A binding site made of loops poses a mixed chemical problem. On the ferredoxin component of naphthalene 1,2-dioxygenase/salicylate 5-hydroxylase systems from Chloroflexota, nonpolar valine, leucine and proline side chains lie beside histidines and an aspartate. A binder has to cover the greasy surface without depriving the polar groups of hydrogen-bond partners.

Target sequence: MWVHVAALEEIPVGSAKVFLVEGRAIALTRVGDQVFAFGDICTHDGGPLAEGKLEGYVIQCPRHGARFDIRTGRVLRLPAVVPIPVYEVRVEGDQVWVNPEPKGGSSPGGGG

Starting minibinder, 63 residues: EPPVDIEEMAEVVIEIMEYYGMPGEDFKEWLREASEEEIESMKRTFRIFKRELRRIRRRLRHR

This is the structural model for those sequences.
């Protein structure tokens, strides 16, 4: 379930770097002492998202200014309306692992 | 092809926004500031919004 992605030192602060994880473009960034992973896709136009401006937990699409919370995938600013996928990250030692299944929201115990 | 009615589009977009926890008033404010090009861009994605609303409604109807 967990896929190794990179050494922690490869994960930038203040910007995001894209890695291919099981054939998906997943952007990773460090905010404080945590690492976050989100899909490199703006849900407004389908284009790359990770090259946009990152401030705190907010990534802004460079083309039309849609904003997303990288913790939850929620849209924070139009014209995007649909959330982006976000992924669980694990840091063990100096190595970073990602679960390539997006956080799907509700998953009450018992498998659903 | 029928033209996209802005009021109909707003209703769909607001329902999606509120499902995801955004205040629908934000879309009304966005429309007030939007250029004609931004509105046309939003109209072009209206089919995507209708598809997403169907997904949302399906999730809400699950057992």
């Amino acid at each position: 379930m967990w896929v190794h992605v990179a050494a922690l030192e490869e994960i930038p602060v203040g910007s995001a770097k894209v890695f291919l994880v099981e054939g998906r473009a997943i952007a990773l960034t460090r905010v404080g002492d945590q690492v976050f992973a989100f899909g490199d896709i703006c849900t407004h136009d389908g284009g790359p998202l990770a090259e946009g401006k990152l401030e705190g937990y907010v990534i802004q699409c460079p083309r039309h200014g849609a904003r997303f919370d990288i913790r939850t995938g929620r849209v924070l600013r139009l014209p995007a309306v649909v959330p982006i996928p976000v992924y669980e990250v694990r840091v063990e030692g100096d190595q970073v692992w990602v679960n390539p299944e997006p956080k799907g929201g509700s998953s009450p115990g018992g498998g659903g | 092809e029928p033209p996209v009615d802005i009021e109909e589009m707003a209703e769909v977009v607001i329902e999606i926004m509120e499902y995801y926890g955004m205040p629908g008033e934000d879309f009304k404010e966005w429309l007030r500031e939007a250029s004609e090009e931004e509105i046309e861009s939003m109209k072009r994605t209206f089919r995507i919004f209708k598809r997403e609303l169907r997904r949302i409604r399906r999730r809400l109807r699950h057992r």

Every structure and binding outcome here is computed, not measured.

In the starting model, binder V13, I16 and Y20 on helix 1 meet target V81 and P83, while binder M22, in a loop, rests on target V75. Helix 2 sets F27 and W30 against target L78. On helix 3, S41 hydrogen-bonds to target H44, and binder M42, F49 and E52 lie against target P79, V81 and V82, respectively. Each mutant is made from, and compared with, the best design so far, called the parent sequence.

## Mutant 1: F27D

The model says F27D weakens the interface. Binder F27 lies against target L78, whereas the mutant cannot be placed reliably on the target. A short, charged aspartate is probably a poor partner for leucine. The parent sequence stands.

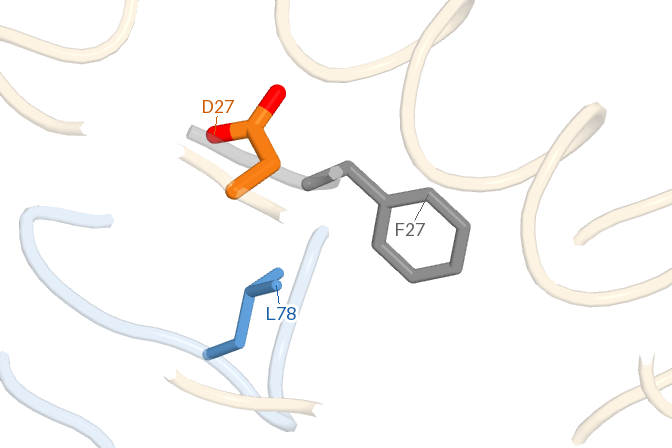
Binder F27D beside target L78, with the old side chain in gray, the new one in orange and the target in blue. Only one of the repeated predictions is pictured each time, with dashes for its possible hydrogen bonds; the text goes by what most predictions agree on, which may be fewer bonds.

## Mutant 2: S41V/T45L

With S41V/T45L, the binder is predicted to hold the target less firmly. Binder S41 hydrogen-bonds to target H44, which binder T45 only grazes. The mutant has no dependable binding geometry. Valine lacks serine's hydroxyl and leucine may crowd the histidine, but their effects cannot be separated. Neither is kept.

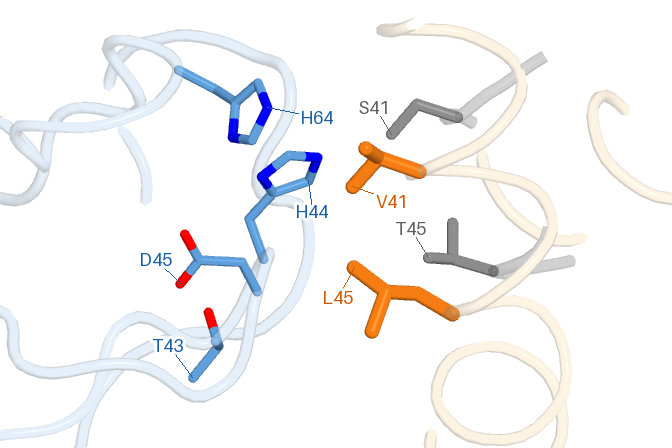
Binder S41V/T45L with target T43, H44, D45 and H64.

## Mutant 3: I16L/I48R

The model's output for I16L/I48R is improved binding. Binder I48 has no steady partner, while R48 brushes target D45 and G46, perhaps drawn by the aspartate's negative charge. Binder L16 touches target V81 more lightly than isoleucine does, and binder M17 now settles against that valine. This mutant alone cannot apportion the credit. Both replacements enter the parent sequence.

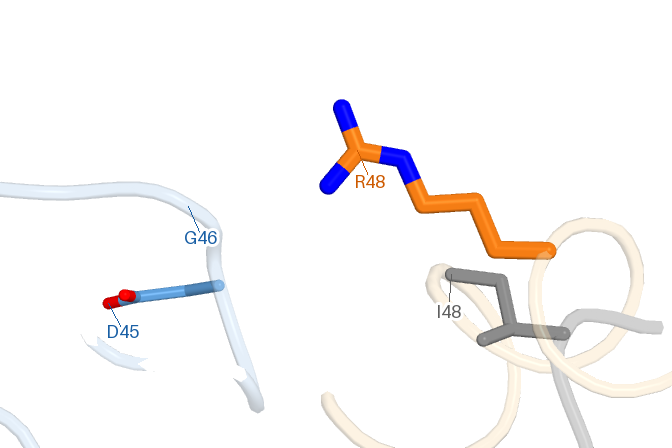
Binder I48R with target D45 and G46.

## Mutant 4: M17Y/L60N

The predicted effect of M17Y/L60N on binding, judged against the parent sequence, is a large reduction. Binder M17 contacts target L78 and V81, whereas binder L60 makes no lasting contact. The mutant's placement is uncertain. A rigid tyrosine may not fit where flexible methionine does, though asparagine could also unsettle helix 3. Both are discarded.

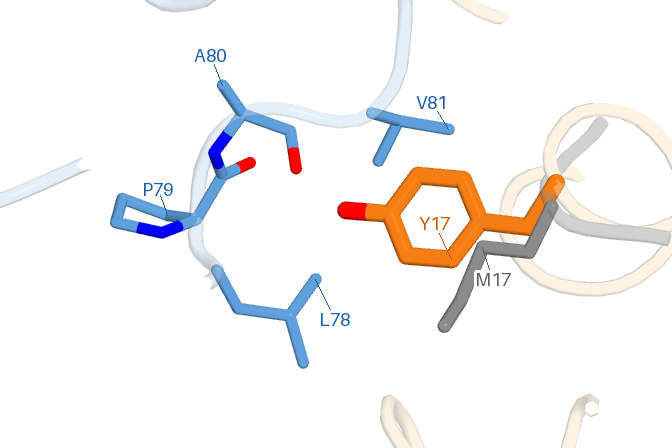
Binder M17Y, laid onto the parent sequence's pose, with target L78, P79, A80 and V81.

## Mutant 5: Y19G

If we introduce Y19G, the prediction is far looser binding. No reliable complex emerges, yet binder Y19 has no steady target contact, so contacts do not explain the loss. Glycine may destabilize helix 1, which carries several interface residues. Y19 stays.

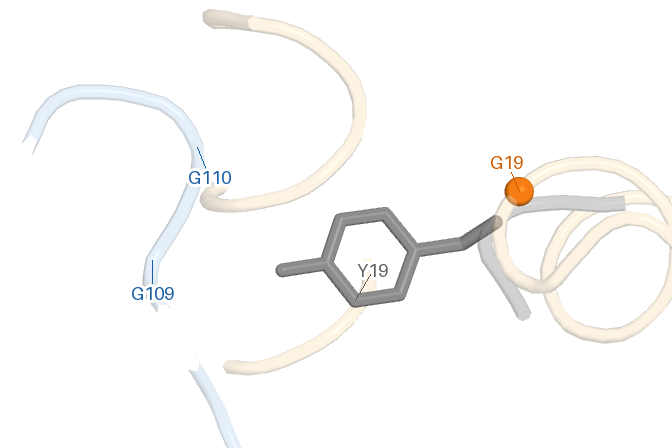
Binder Y19G, laid onto the parent sequence's pose, with target G109 and G110.

## Mutant 6: M17S

The model says M17S weakens the interface. Binder M17 spans target L78 and V81, but serine only skims V81. This nonpolar patch seems to need methionine's reach and hydrophobicity, and M17 is retained.

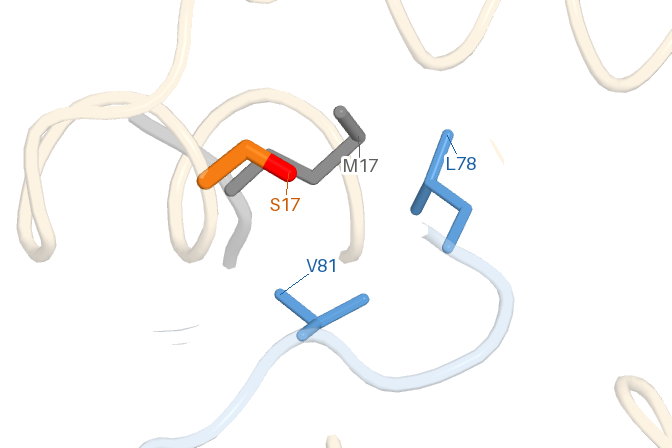
Binder M17S with target L78 and V81.

## Mutant 7: M42R

With M42R, the binder is expected to grip less firmly. Binder M42 lies against target H44 and P79. Arginine keeps the proline contact and hydrogen-bonds to its backbone, and binder Y20 gains contact with target V81, but the packing against H44 disappears. That loss, or the cost of partly burying a charge, may outweigh the new bond. M42 remains.

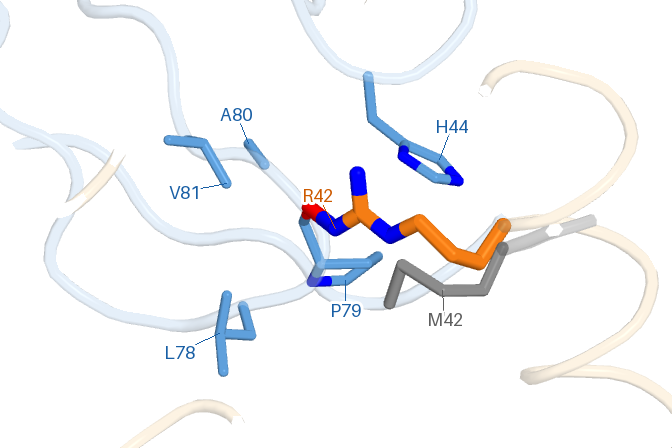
Binder M42R with target H44 and L78 through V81.

## Mutant 8: T45A

For T45A, the model returns improved binding. Threonine and alanine both sit against target H44, and binder F49 gains contact with target V82. The smaller side chain may let helix 3 seat more closely, and alanine also favors helices. T45A is carried forward.

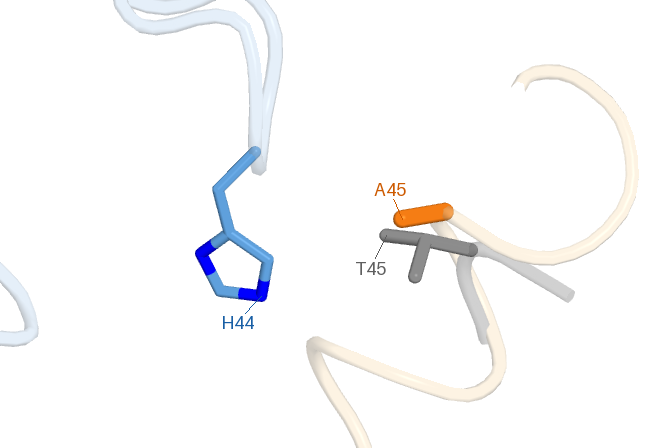
Binder T45A with target H44.

## Mutant 9: E37D

The computed effect of E37D is a reduction in binding. Binder E37 hydrogen-bonds to target H64, while aspartate finds no steady partner, and binder A45 loses its contact with target H44. Since the charge is unchanged, the likely cause is a side chain one methylene too short. E37 is kept.

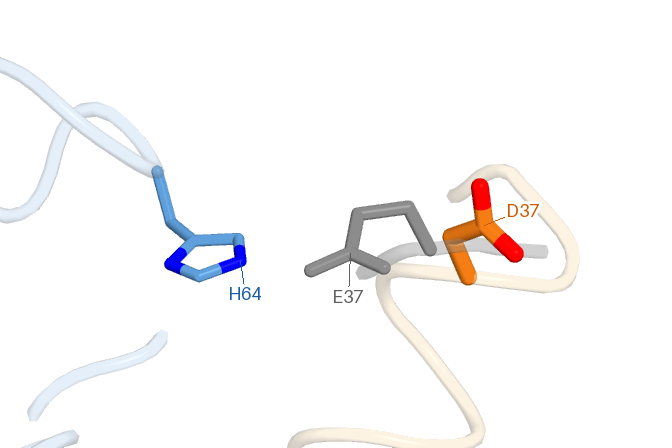
Binder E37D with target H64.

## Mutant 10: L16I

If we introduce L16I, predicted binding stays about the same. Either isomer rests on target V81, although binder F49 loses contact with target V82. This reversal suggests that I48R supplies the gain in mutant 3, with the caveat that the background now includes T45A. The parent sequence keeps L16.

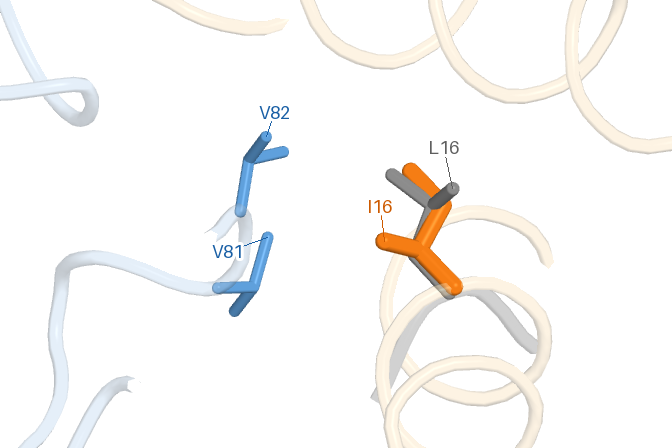
Binder L16I with target V81 and V82.

## Mutant 11: L16F/E38Q

The model says L16F/E38Q greatly weakens the interface. Binder L16 sits on target V81 and binder E38 grazes target H64, but the mutant has no trustworthy placement. The ring may be too bulky, or the lost charge may matter. Neither replacement is tested alone, and neither is kept.

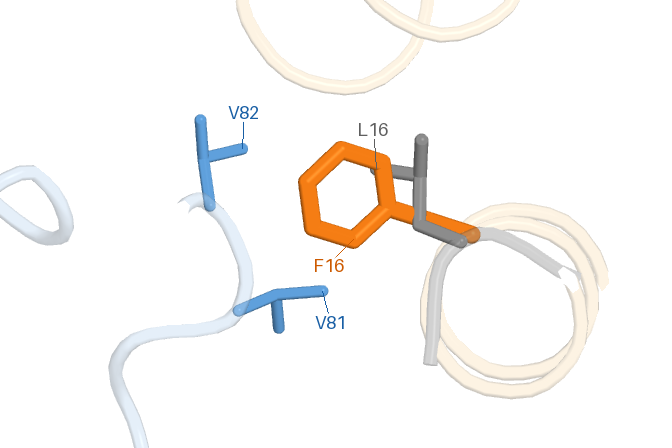
Binder L16F, laid onto the parent sequence's pose, with target V81 and V82.

## Mutant 12: F49L

With F49L, the binder is predicted to hold the target far more firmly. Binder F49 presses against target V81 and V82, which leucine touches only lightly. Meanwhile binder S41 and M42 gain packing against target H44, as binder A45 loses it. Removing the ring plausibly lets helix 3 settle better around the histidine, so a lighter local contact can benefit the whole interface. F49L joins the parent sequence.

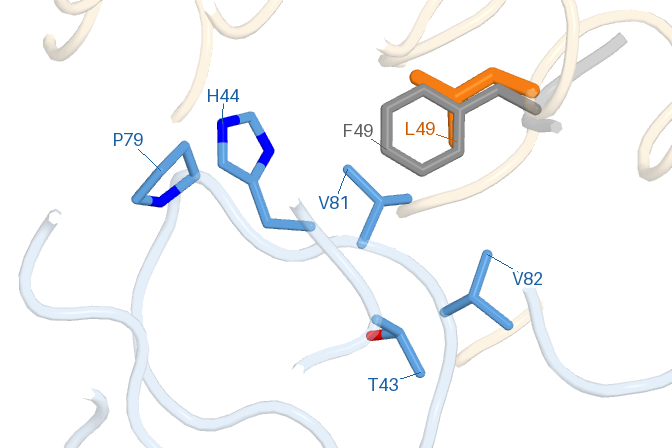
Binder F49L with target T43, H44, P79, V81 and V82.

## Mutant 13: L16K

The model's output for L16K is severely impaired binding. Binder L16 covers target V81, and with lysine no convincing complex forms. A charge probably suits this nonpolar spot poorly, where leucine and isoleucine both serve. L16 stays.

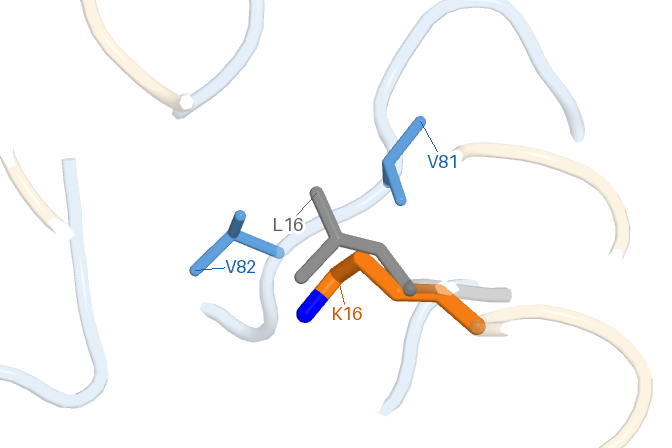
Binder L16K, laid onto the parent sequence's pose, with target V81 and V82.

## Mutant 14: M22L/R55E

Judged against the parent sequence, M22L/R55E reduces predicted binding. Methionine and leucine both contact target V75, and binder position 55 has no steady partner either way, so the contacts offer no explanation. Leucine's branched shape or the charge reversal could be responsible. Both are dropped.

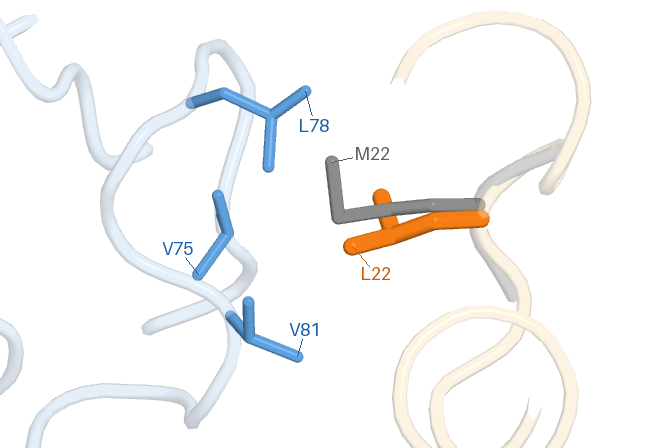
Binder M22L with target V75, L78 and V81.

## Mutant 15: E36D

If we introduce E36D, modelled binding holds roughly steady. Neither side chain engages the target consistently, which probably explains why the shortening that hurts at binder position 37 is tolerated next door. The parent sequence is unchanged.

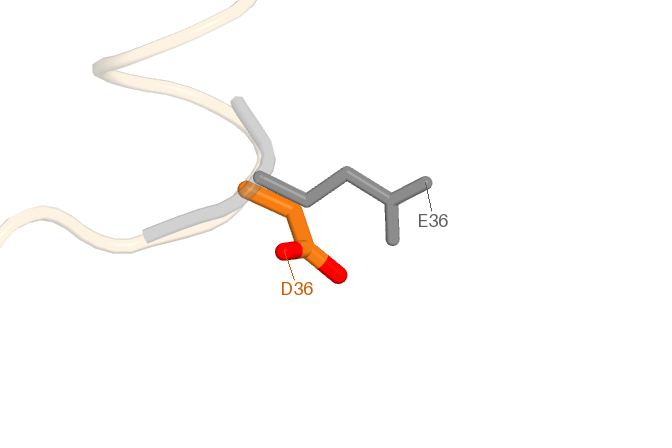
Binder E36D, with no target residue near enough to draw.

## Mutant 16: W30V

The model says W30V sharply weakens the interface. Binder W30 covers target L78 and P79, and the mutant cannot be positioned with confidence. Valine is nonpolar but presumably too small to stand in for the broad indole ring. W30 is retained.

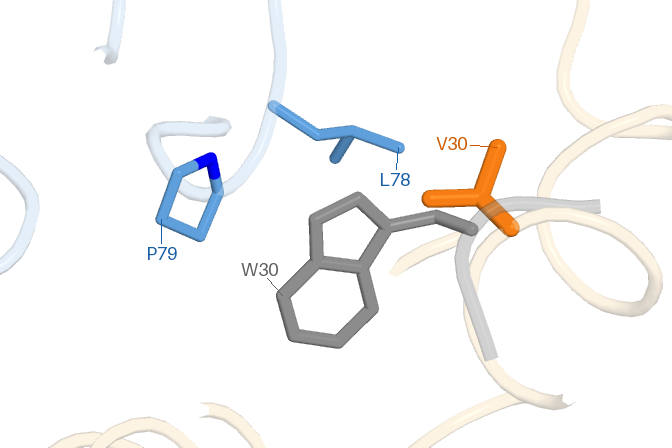
Binder W30V, laid onto the parent sequence's pose, with target L78 and P79.

## Mutant 17: E37N/L49V

With E37N/L49V, the binder is predicted to hold the target far less firmly. Binder N37 lacks glutamate's hydrogen bond to target H64, and binder V49 gives up leucine's light touch on target V81 and V82. Both side chains may be too short, though their shares of the loss are unknown. Neither is adopted.

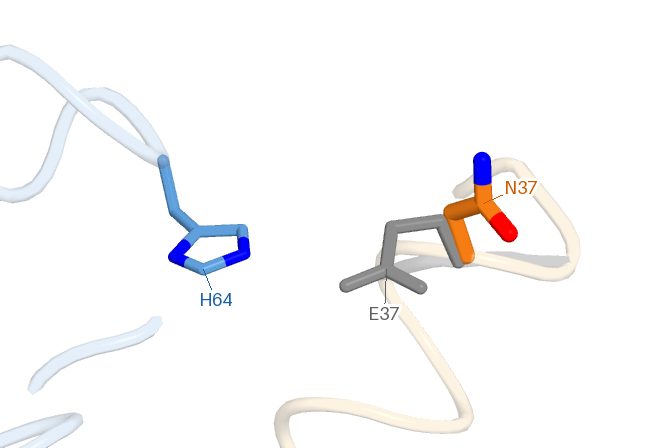
Binder E37N with target H64.

## What the predictions favor

The best design is mutant 12, which carries I16L/T45A/I48R/F49L. It has a confidently modelled interface and is predicted to bind far better than the start.

Final sequence: EPPVDIEEMAEVVIELMEYYGMPGEDFKEWLREASEEEIESMKRAFRRLKRELRRIRRRLRHR

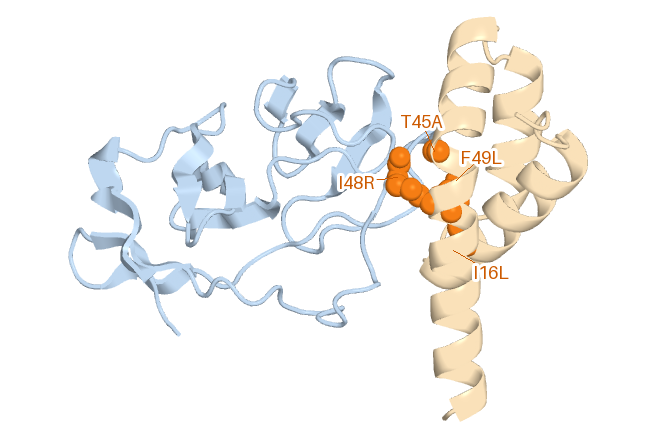
The whole final complex, with the target in pale blue, the binder in pale orange and side chains that differ from the start as orange spheres.

Over the target's nonpolar loop, the predictions favor well-fitted hydrophobic side chains. Binder F27 and W30 supply aromatic rings for target L78, with the tryptophan also covering P79. Binder M17 bridges target L78 and V81, and leucine or isoleucine at binder position 16 covers that same valine. Binder Y20, M22 and E52 add contacts with target V75, V82 and P83, though none is tested alone.

On the polar side, they favor a glutamate at binder position 37, long enough to reach target H64. Around target H44, they favor binder M42 and a small A45, alongside S41, which hydrogen-bonds to the histidine, and R48, which bonds to its backbone in the final model. At binder position 49, leucine is preferred to phenylalanine.

The predictions argue against charged replacements at binder positions 16, 27 and 42, shorter side chains at 17, 30 and 37, and glycine at 19 within helix 1.